# Side-chain swaps in an antibody against a PIN domain nuclease

The target was a bacterial PIN domain nuclease. Its modelled binding site was mostly helical, with aromatic and aliphatic side chains alongside charged and polar ones.

Target sequence: MGEVRYLLDTHTFLWWAFDSPELSKRARSLIADRGNQIFVSSASGWEICTKFRLGRLPDARLLVQDLAGWIQKAGLSELKIGLEHAQRAGLFEQPHRDPFDRMIAAQSLVEGMPVIGKDEALAAFGVRLVW

Starting antibody Fv: VH: EVQLVQSGAEVKKPGASVKVSCEASGYTFTDYQLNWVRQATGQGPEWMGWMYQKSNLKGYAQKFQGRVTLTGDTSISTAYMELSSLRSEDTAVYYCARVEQELRKLAHIYYGLWGRGTLVTVSS VL: DIVMTQSPSILSASVGDRVTITCRASQTIKDRLAWYQQKPAEAPKLLIYKASTLQSGVPSRFSGSGSGTEFTLTISSLQPDDFGIYYCQQDMGTEINFGQGTKVEIK

Folding the sequences together gives this model.
Amino acid sequence: MGEVRYLLDTHTFLWWAFDSPELSKRARSLIADRGNQIFVSSASGWEICTKFRLGRLPDARLLVQDLAGWIQKAGLSELKIGLEHAQRAGLFEQPHRDPFDRMIAAQSLVEGMPVIGKDEALAAFGVRLVW
Amino acid sequence: EVQLVQSGAEVKKPGASVKVSCEASGYTFTDYQLNWVRQATGQGPEWMGWMYQKSNLKGYAQKFQGRVTLTGDTSISTAYMELSSLRSEDTAVYYCARVEQELRKLAHIYYGLWGRGTLVTVSS
Amino acid sequence: DIVMTQSPSILSASVGDRVTITCRASQTIKDRLAWYQQKPAEAPKLLIYKASTLQSGVPSRFSGSGSGTEFTLTISSLQPDDFGIYYCQQDMGTEINFGQGTKVEIK
């Protein structure tokens, strides 16, 4: 059995953390499979904390208090933002303006990781989506 | 056994301060947020604030802002609530309560573990 | 600030009766509601969270329903051990608010 790496988009991570019915059965299975290595981007951390501060994500109250601790406790891995990720994200020609989505797409492409998510806007960057 | 052990009853005069302690045992103190809730006789519970012990982050209900101070001592797994400028209407039972913090349950705040309460009586 | 209003304030019922307690929020709180039971001289005890999820160890005669602004706690067959005061609690806002309570008395 080969090792398979997946990157969560921000909403998938939140739906998993909140046990939301929005999380598909396939996504739930992939995240729960101990044979997979599941990554959460630092960009998702930035997005979550920003939305919480602005009052747009009150559900994240406990999550933002110890984001790194919850990622570790869940057996997830942090995917740090590197310069190559930032360069790719900045140079996408697509008109999508959400910097967090651009970063996740860039990291997916640079690292060769499919994204677990349903946001078709990410597919426009050439990202392989699994849902 | 997982429990929160609170300090004993207090009698105070108006204008004084009170500091109630809440010692955690049977779980990792720094992994959980504690909230403080008080209840006057015949009244519903009234939320006072929260503190996450690991990061020293805290917040207070607006009604108590400026009078309540939450602190903790991780070396003895103990949280403290101090209420200053006491008035007769501060007479209540004061509880510490632990927020349930499990994976896949992080969206909601509810309290599965409570201390037994500390009666604070403010009288002339 | 989200005002939580319970009804009735006092409820008298016989052992075996089906009992329903209502909690109304002043604005939508989605499913962000918990129910507690409190007996004299004790701390509140969690019964229900997420509006309808039964806490571990709580008898199945307790159930919760509702979403948005109106919620109910139901005891399907009232037992002598069930008398006490019941409180609802919301966690939608920045602050936590409890209802004023419903006292359940056994006839």
């Amino acid at each position: 059995m080969g090792e398979v790496r997946y990157l969560l988009d921000t909403h998938t991570f939140l739906w998993w953390a909140f046990d939301s019915p929005e999380l598909s059965k396939r996504a739930r299975s992939l995240i729960a499979d101990r044979g997979n290595q599941i990554f959460v981007s630092s960009a998702s951390g930035w997005e979550i904390c920003t939305k919480f501060r602005l009052g747009r994500l009150p559900d994240a109250r406990l999550l933002v208090q110890d984001l790194a601790g919850w990622i570790q406790k869940a057996g997830l891995s942090e995917l740090k933002i590197g310069l190559e990720h930032a360069q790719r994200a900045g140079l996408f020609e697509q008109p999508h303006r959400d910097p967090f989505d651009r970063m996740i797409a860039a990291q997916s492409l640079v690292e060769g990781m499919p994204v677990i998510g349903k946001d078709e806007a990410l597919a426009a960057f050439g990202v392989r989506l699994v849902w | 056994e997982v429990q929160l052990v609170q300090s004993g009853a207090e009698v105070k005069k108006p204008g004084a301060s009170v500091k109630v302690s809440c010692e955690a045992s049977g779980y990792t103190f720094t992994d959980y947020q504690l909230n403080w809730v008080r209840q006057a006789t015949g009244q519903g519970p009234e939320w006072m604030g929260w503190m996450y012990q690991k990061s020293n982050l805290k917040g207070y209900a607006q009604k108590f802002q400026g009078r309540v101070t939450l602190t903790g001592d991780t070396s003895i797994s103990t949280a403290y609530m101090e209420l200053s400028s006491l008035r007769s209407e501060d007479t209540a039972v004061y509880y510490c309560a632990r927020v349930e913090q499990e994976l896949r349950k992080l969206a909601h705040i509810y309290y599965g573990l409570w201390g037994r309460g500390t009666l604070v009586t403010v009288s002339s | 600030d989200i005002v939580m209003t319970q009804s009735p304030s006092i409820l008298s019922a016989s052992v075996g009766d089906r009992v329903t307690i209502t909690c109304r929020a002043s604005q939508t709180i989605k499913d962000r509601l918990a129910w507690y039971q409190q007996k004299p001289a004790e701390a509140p005890k969690l019964l229900i969270y997420k509006a309808s999820t039964l806490q571990s160890g709580v008898p199945s005669r307790f159930s919760g329903s509702g979403s948005g602004t109106e919620f109910t706690l139901t005891i399907s067959s009232l037992q002598p051990d069930d008398f006490g005061i019941y409180y609802c609690q919301q966690d939608m806002g920045t602050e936590i608010n409890f209802g004023q309570g419903t006292k359940v008395e056994i006839k």

Structures and binding changes alike were computed, not measured in the lab. Residues are numbered sequentially along each chain, not by an antibody scheme.

At the start, heavy-chain CDR-H3 lay across target W16, F18, L62 and W70, CDR-H2 met target Q65 and D66, and the light chain reached target D59 and R61. A script made each design from the best one so far, called the parent, and swaps were kept only when predicted binding improved.

## 1. Heavy-chain V99→R/A107→I

In CDR-H3, V99 rested against target L62, and A107 against target F18 and D59. The predicted verdict was a large loss. The antibody could not be placed reliably, so no new contacts could be read. Both side chains grew and may have crowded the interface, with arginine also bringing charge beside a hydrophobic residue.

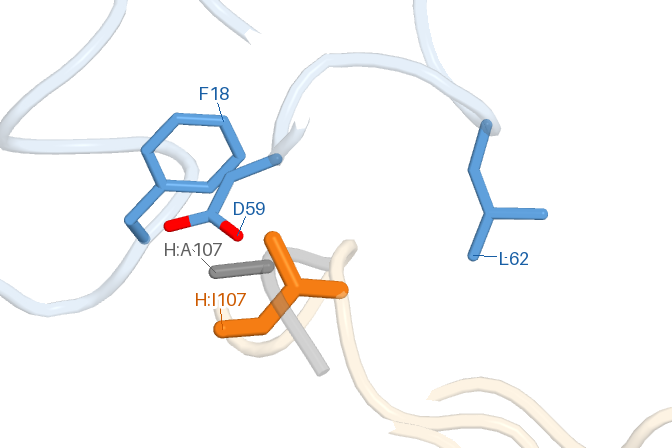
Heavy-chain A107→I near target F18, D59 and L62, with the old side chain gray, the new one orange and target residues blue. Each close-up shows one of several predicted models, with close polar atoms joined by dashes; some don't hold up in repeat predictions, and the text doesn't count them.

## 2. Heavy-chain L106→N and light-chain R32→G

L106 in CDR-H3 touched target F18 and W70, while R32 in CDR-L1 formed a salt bridge with target D59. When these swaps entered the parent, predicted binding was greatly weakened. No dependable arrangement emerged. Putting a polar amide against aromatic rings, removing a charge pair, or both could have been responsible.

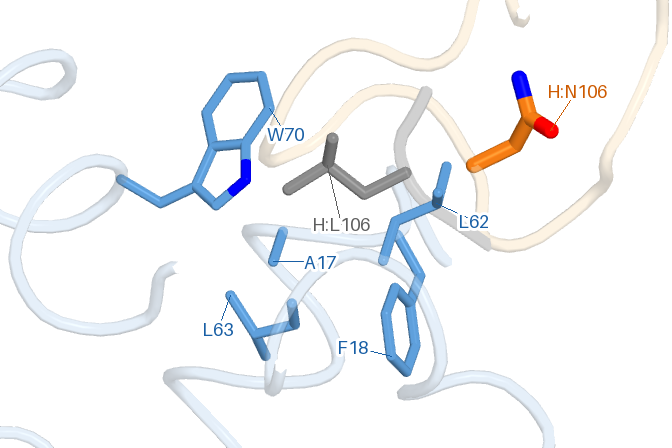
Heavy-chain L106→N, laid onto the parent's pose, with target F18, L62, L63 and W70.

## 3. Heavy-chain R104→W and light-chain G93→Y

R104 in CDR-H3 lay against target W16, hydrogen-bonded to its backbone and paired with target D19, though near the like-charged target R28. The backbone of G93 in CDR-L3 hydrogen-bonded to target R61. The modelled interface after the swaps was plausibly less stable, and its geometry was uncertain. Tryptophan could not replace the salt bridge, and tyrosine may not have fitted where glycine had.

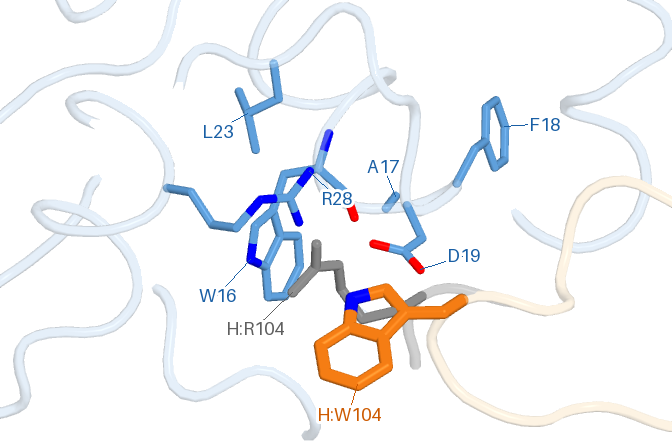
Heavy-chain R104→W beside target W16, D19 and R28.

## 4. Heavy-chain R104→A/L106→V

R104 engaged target W16 and D19, and L106 met target F18 and W70. Predicted affinity worsened. There was no trustworthy structure to inspect, but both side chains became shorter, probably giving up a charge pair and some hydrophobic contact.

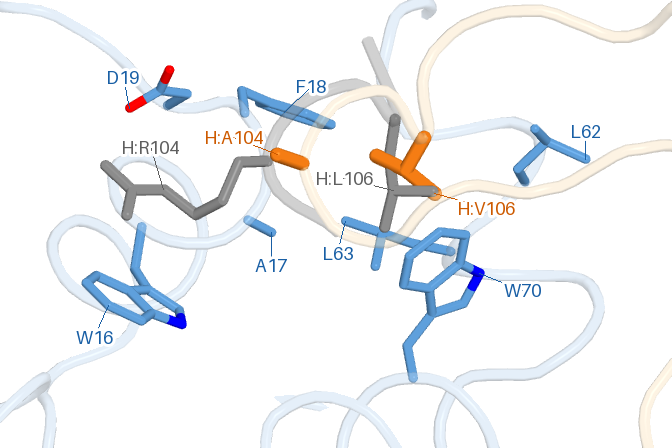
Heavy-chain R104→A/L106→V with target W16, F18, D19 and W70.

## 5. Heavy-chain L103→R/R104→I and light-chain M92→I

L103 in CDR-H3 nestled among target W16, W70 and A74, R104 paired with target D19, and M92 in CDR-L3 grazed target P58. Computed binding moved sharply downward from the parent. The complex was left unresolved. One likely cost was shifting the positive charge away from its acidic partner and into a hydrophobic patch.

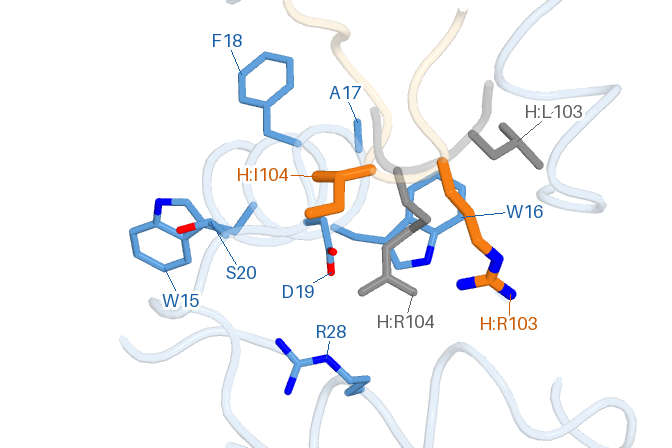
Heavy-chain L103→R/R104→I, laid onto the parent's pose, near target W16, D19 and R28.

## 6. Heavy-chain Y52→H/Q53→L

In CDR-H2, Y52 contacted target Q65 and D66, hydrogen-bonding to the latter, while Q53 had no consistent partner. The predicted verdict was a large gain, and this design became the parent.

H52 kept only the contact with target Q65, and L53 made no lasting contact. Heavy-chain Q33 gained a hydrogen bond to target R61 and packing against target R61 and L62. Meanwhile, heavy-chain W50 lost its contact with target Q65, and light-chain G93 its bond to target R61. The smaller histidine may have let the loops settle differently, but the contacts did not clearly explain so large a gain.

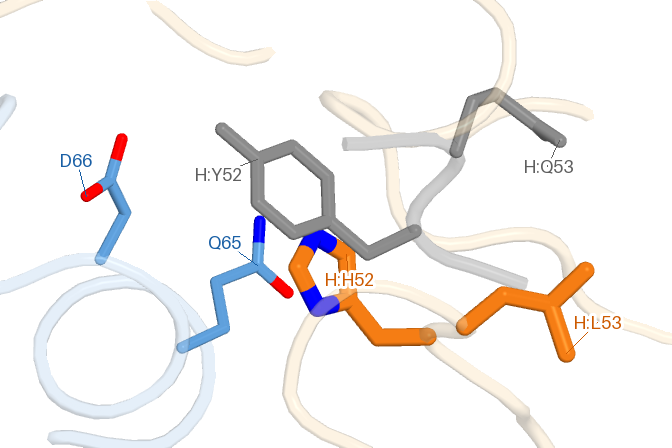
Heavy-chain Y52→H/Q53→L with target Q65 and D66.

## 7. Heavy-chain D31→L/L103→F

D31 in CDR-H1 only brushed target Q65, whereas L103 sat against target W16, W70 and A74. With these swaps in the parent, predicted binding improved, and both were carried forward.

F103 retained the leucine's partners and added target F13 and A17, and heavy-chain L106 now reached target L63. L31 merely skimmed target Q65 and D66. The broad phenyl ring probably filled the aromatic patch better, though its contribution could not be separated from that of L31.

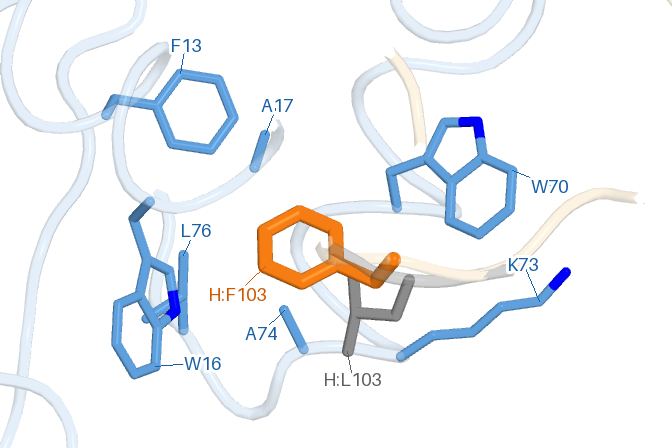
Heavy-chain L103→F among target F13, W16, A17, W70 and A74.

## 8. Heavy-chain L57→V/L106→A

In the new parent, L57 in CDR-H2 touched target V64 and Q65. L106 lay among target F18, L62, L63 and W70, with a backbone hydrogen bond to target A17. The modelled interface after the swaps was plausibly far less stable. No clear binding mode appeared, but trimming both leucines may have left gaps, particularly around the alanine.

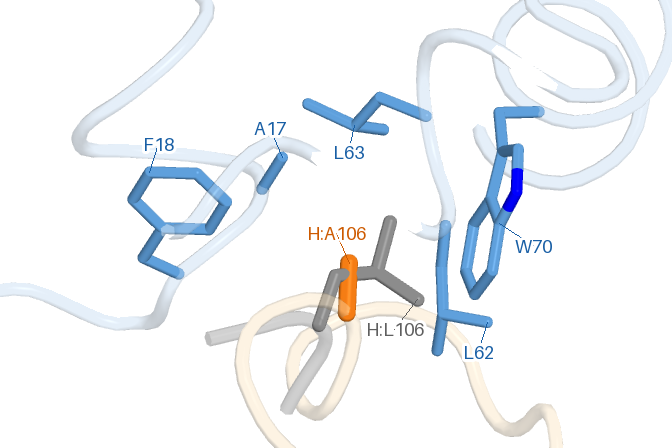
Heavy-chain L106→A with target F18, L62, L63 and W70.

## 9. Heavy-chain L57→I/E100→P/L106→I

L57 met target V64 and Q65, L106 occupied the patch around target F18, and E100 in CDR-H3 scarcely reached target L62. Expected affinity worsened greatly, and the new contacts could not be assigned. Isoleucine is as hydrophobic as leucine but branches nearer the backbone, so it may have fitted poorly. Proline could also have distorted CDR-H3.

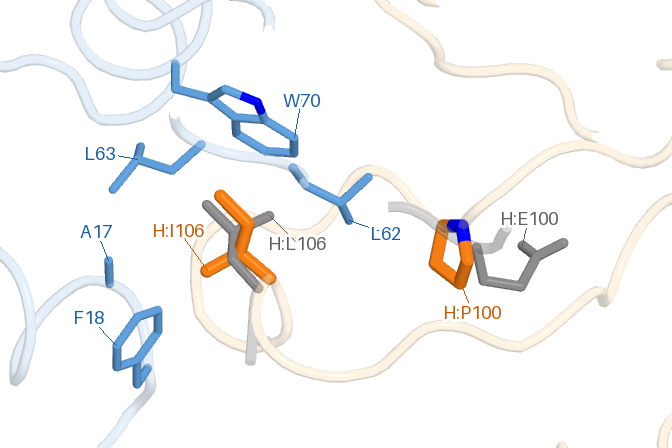
Heavy-chain E100→P/L106→I near target F18, L62 and W70.

## 10. Heavy-chain S55→H/L57→Y/R104→N

S55 and L57 in CDR-H2 both lay against target Q65. R104 held target W16 and D19 and shared a backbone hydrogen bond with target A17. Relative to the parent, modelled binding fell steeply. The placement was unreliable. Neutral asparagine could not form the salt bridge, and the added rings may have crowded CDR-H2.

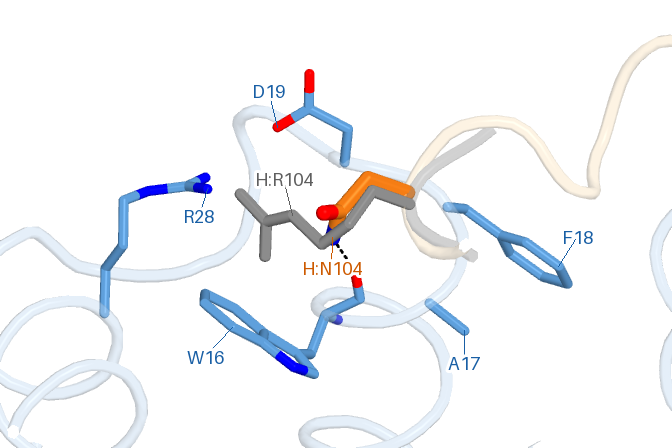
Heavy-chain R104→N beside target W16, A17, D19 and R28.

## 11. Heavy-chain L31→Y/H52→E/R104→I

L31 lightly touched target Q65 and D66, H52 leaned on target Q65, and R104 bonded to target W16, A17 and D19. The computed verdict was a large loss, with no well-defined complex. Besides the forfeited salt bridge, repulsion between the new glutamate and target D66 may have contributed.

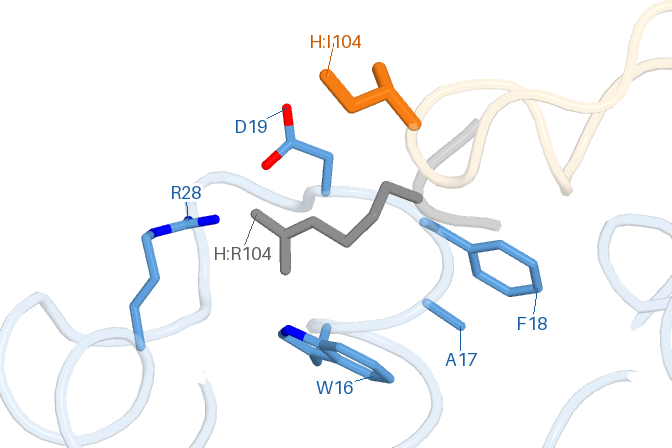
Heavy-chain R104→I with target W16, A17, D19 and R28.

## 12. Heavy-chain H52→L/K54→Y/L106→M

H52 contacted target Q65, its CDR-H2 neighbor K54 formed a salt bridge with target D66, and L106 sat among target F18, L62, L63 and W70. Once the swaps were introduced, predicted binding was much weaker. The orientation remained in doubt. Tyrosine removed a charge pair, and flexible methionine may have packed less snugly than leucine.

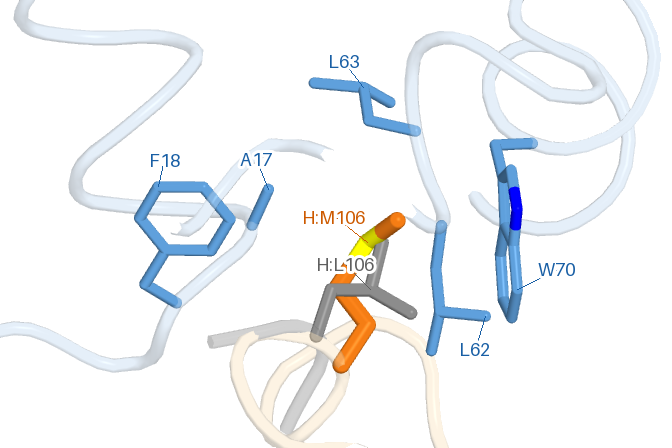
Heavy-chain L106→M among target F18, L62, L63 and W70.

## 13. Heavy-chain F103→W/R104→W/K105→R

Along CDR-H3, F103 filled the patch around target W16 and W70, R104 paired with target D19, and the backbone of K105 bonded to that of target A17. The resulting modelled interface was plausibly much less stable. No convincing fit was found. Adjacent tryptophans may have been too bulky, and the salt bridge was again given up.

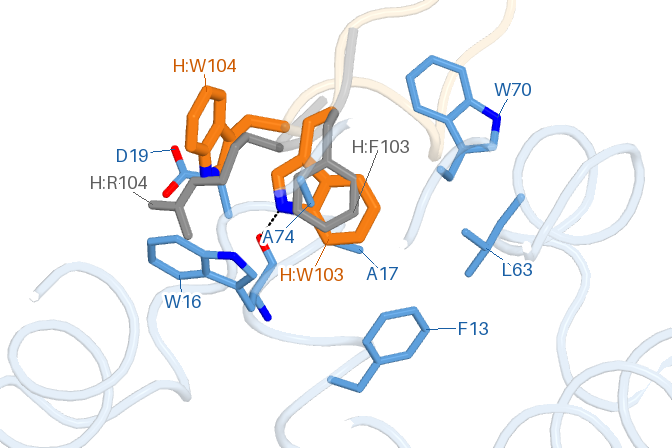
Heavy-chain F103→W/R104→W with target F13, W16, D19, W70 and A74.

## 14. Heavy-chain Q33→E/H108→Y and light-chain K50→G

Q33 in CDR-H1 hydrogen-bonded to target R61 and Q65 and touched target L62. H108 in CDR-H3 grazed target L62, and K50 in CDR-L2 had no regular partner. Predicted affinity improved, and the swaps were kept.

E33 formed a salt bridge with target R61 while preserving the contacts with target L62 and Q65. Y108 remained marginal, and G50 stayed clear of the target. Heavy-chain Q101 lost its packing against target L62 and its hydrogen bond to target Q65. Glutamate, shaped like glutamine but negatively charged, offered the likeliest explanation, although no design isolated it.

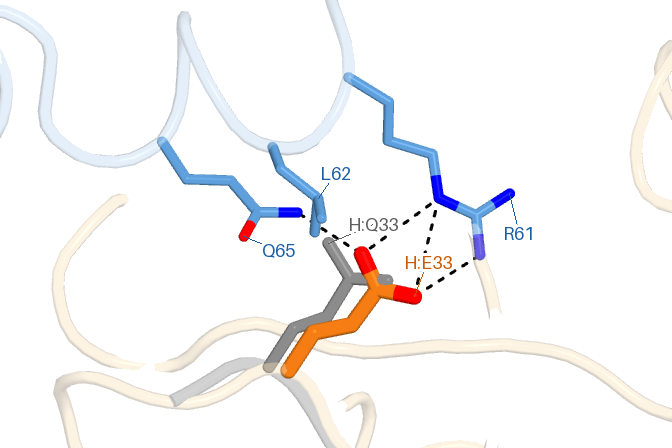
Heavy-chain Q33→E with target R61, L62 and Q65.

## The final design and what this target wants

Design 14 was the best overall, with far better predicted binding than the start. It carried heavy-chain D31→L/Q33→E/Y52→H/Q53→L/L103→F/H108→Y and light-chain K50→G.

Final sequence: VH: EVQLVQSGAEVKKPGASVKVSCEASGYTFTLYELNWVRQATGQGPEWMGWMHLKSNLKGYAQKFQGRVTLTGDTSISTAYMELSSLRSEDTAVYYCARVEQEFRKLAYIYYGLWGRGTLVTVSS VL: DIVMTQSPSILSASVGDRVTITCRASQTIKDRLAWYQQKPAEAPKLLIYGASTLQSGVPSRFSGSGSGTEFTLTISSLQPDDFGIYYCQQDMGTEINFGQGTKVEIK

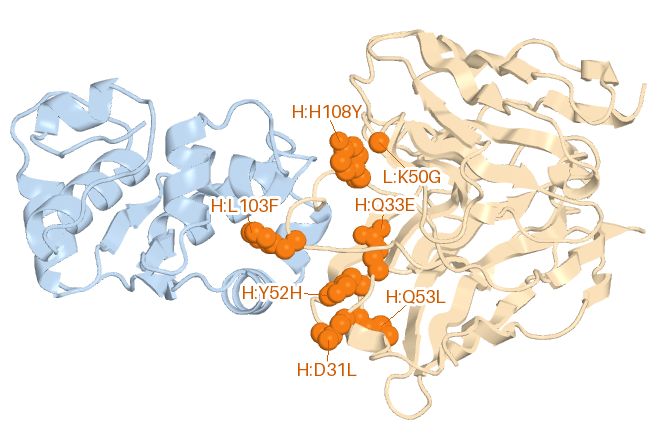
The final complex, with the target pale blue, the antibody pale orange and side chains that differ from the start as orange spheres.

Because swaps always came in groups, preferences at single positions are inferences. The predictions favor a hydrophobic core in heavy-chain CDR-H3: phenylalanine at 103 against target F13, W16 and W70, leucine at 106 against target F18, L62, L63 and W70, and compact side chains at 99 and 107. Around that core they favor complementary charges, with heavy-chain E33, K54 and R104 facing target R61, D66 and D19 respectively, and light-chain R32 facing target D59. In CDR-H2 they favor heavy-chain H52 together with L53.

They disfavor putting charge or polarity into the hydrophobic core, overfilling it, or removing the salt bridges. Every design that replaced heavy-chain R104 or L106 was predicted to bind less well, even when the replacement looked conservative.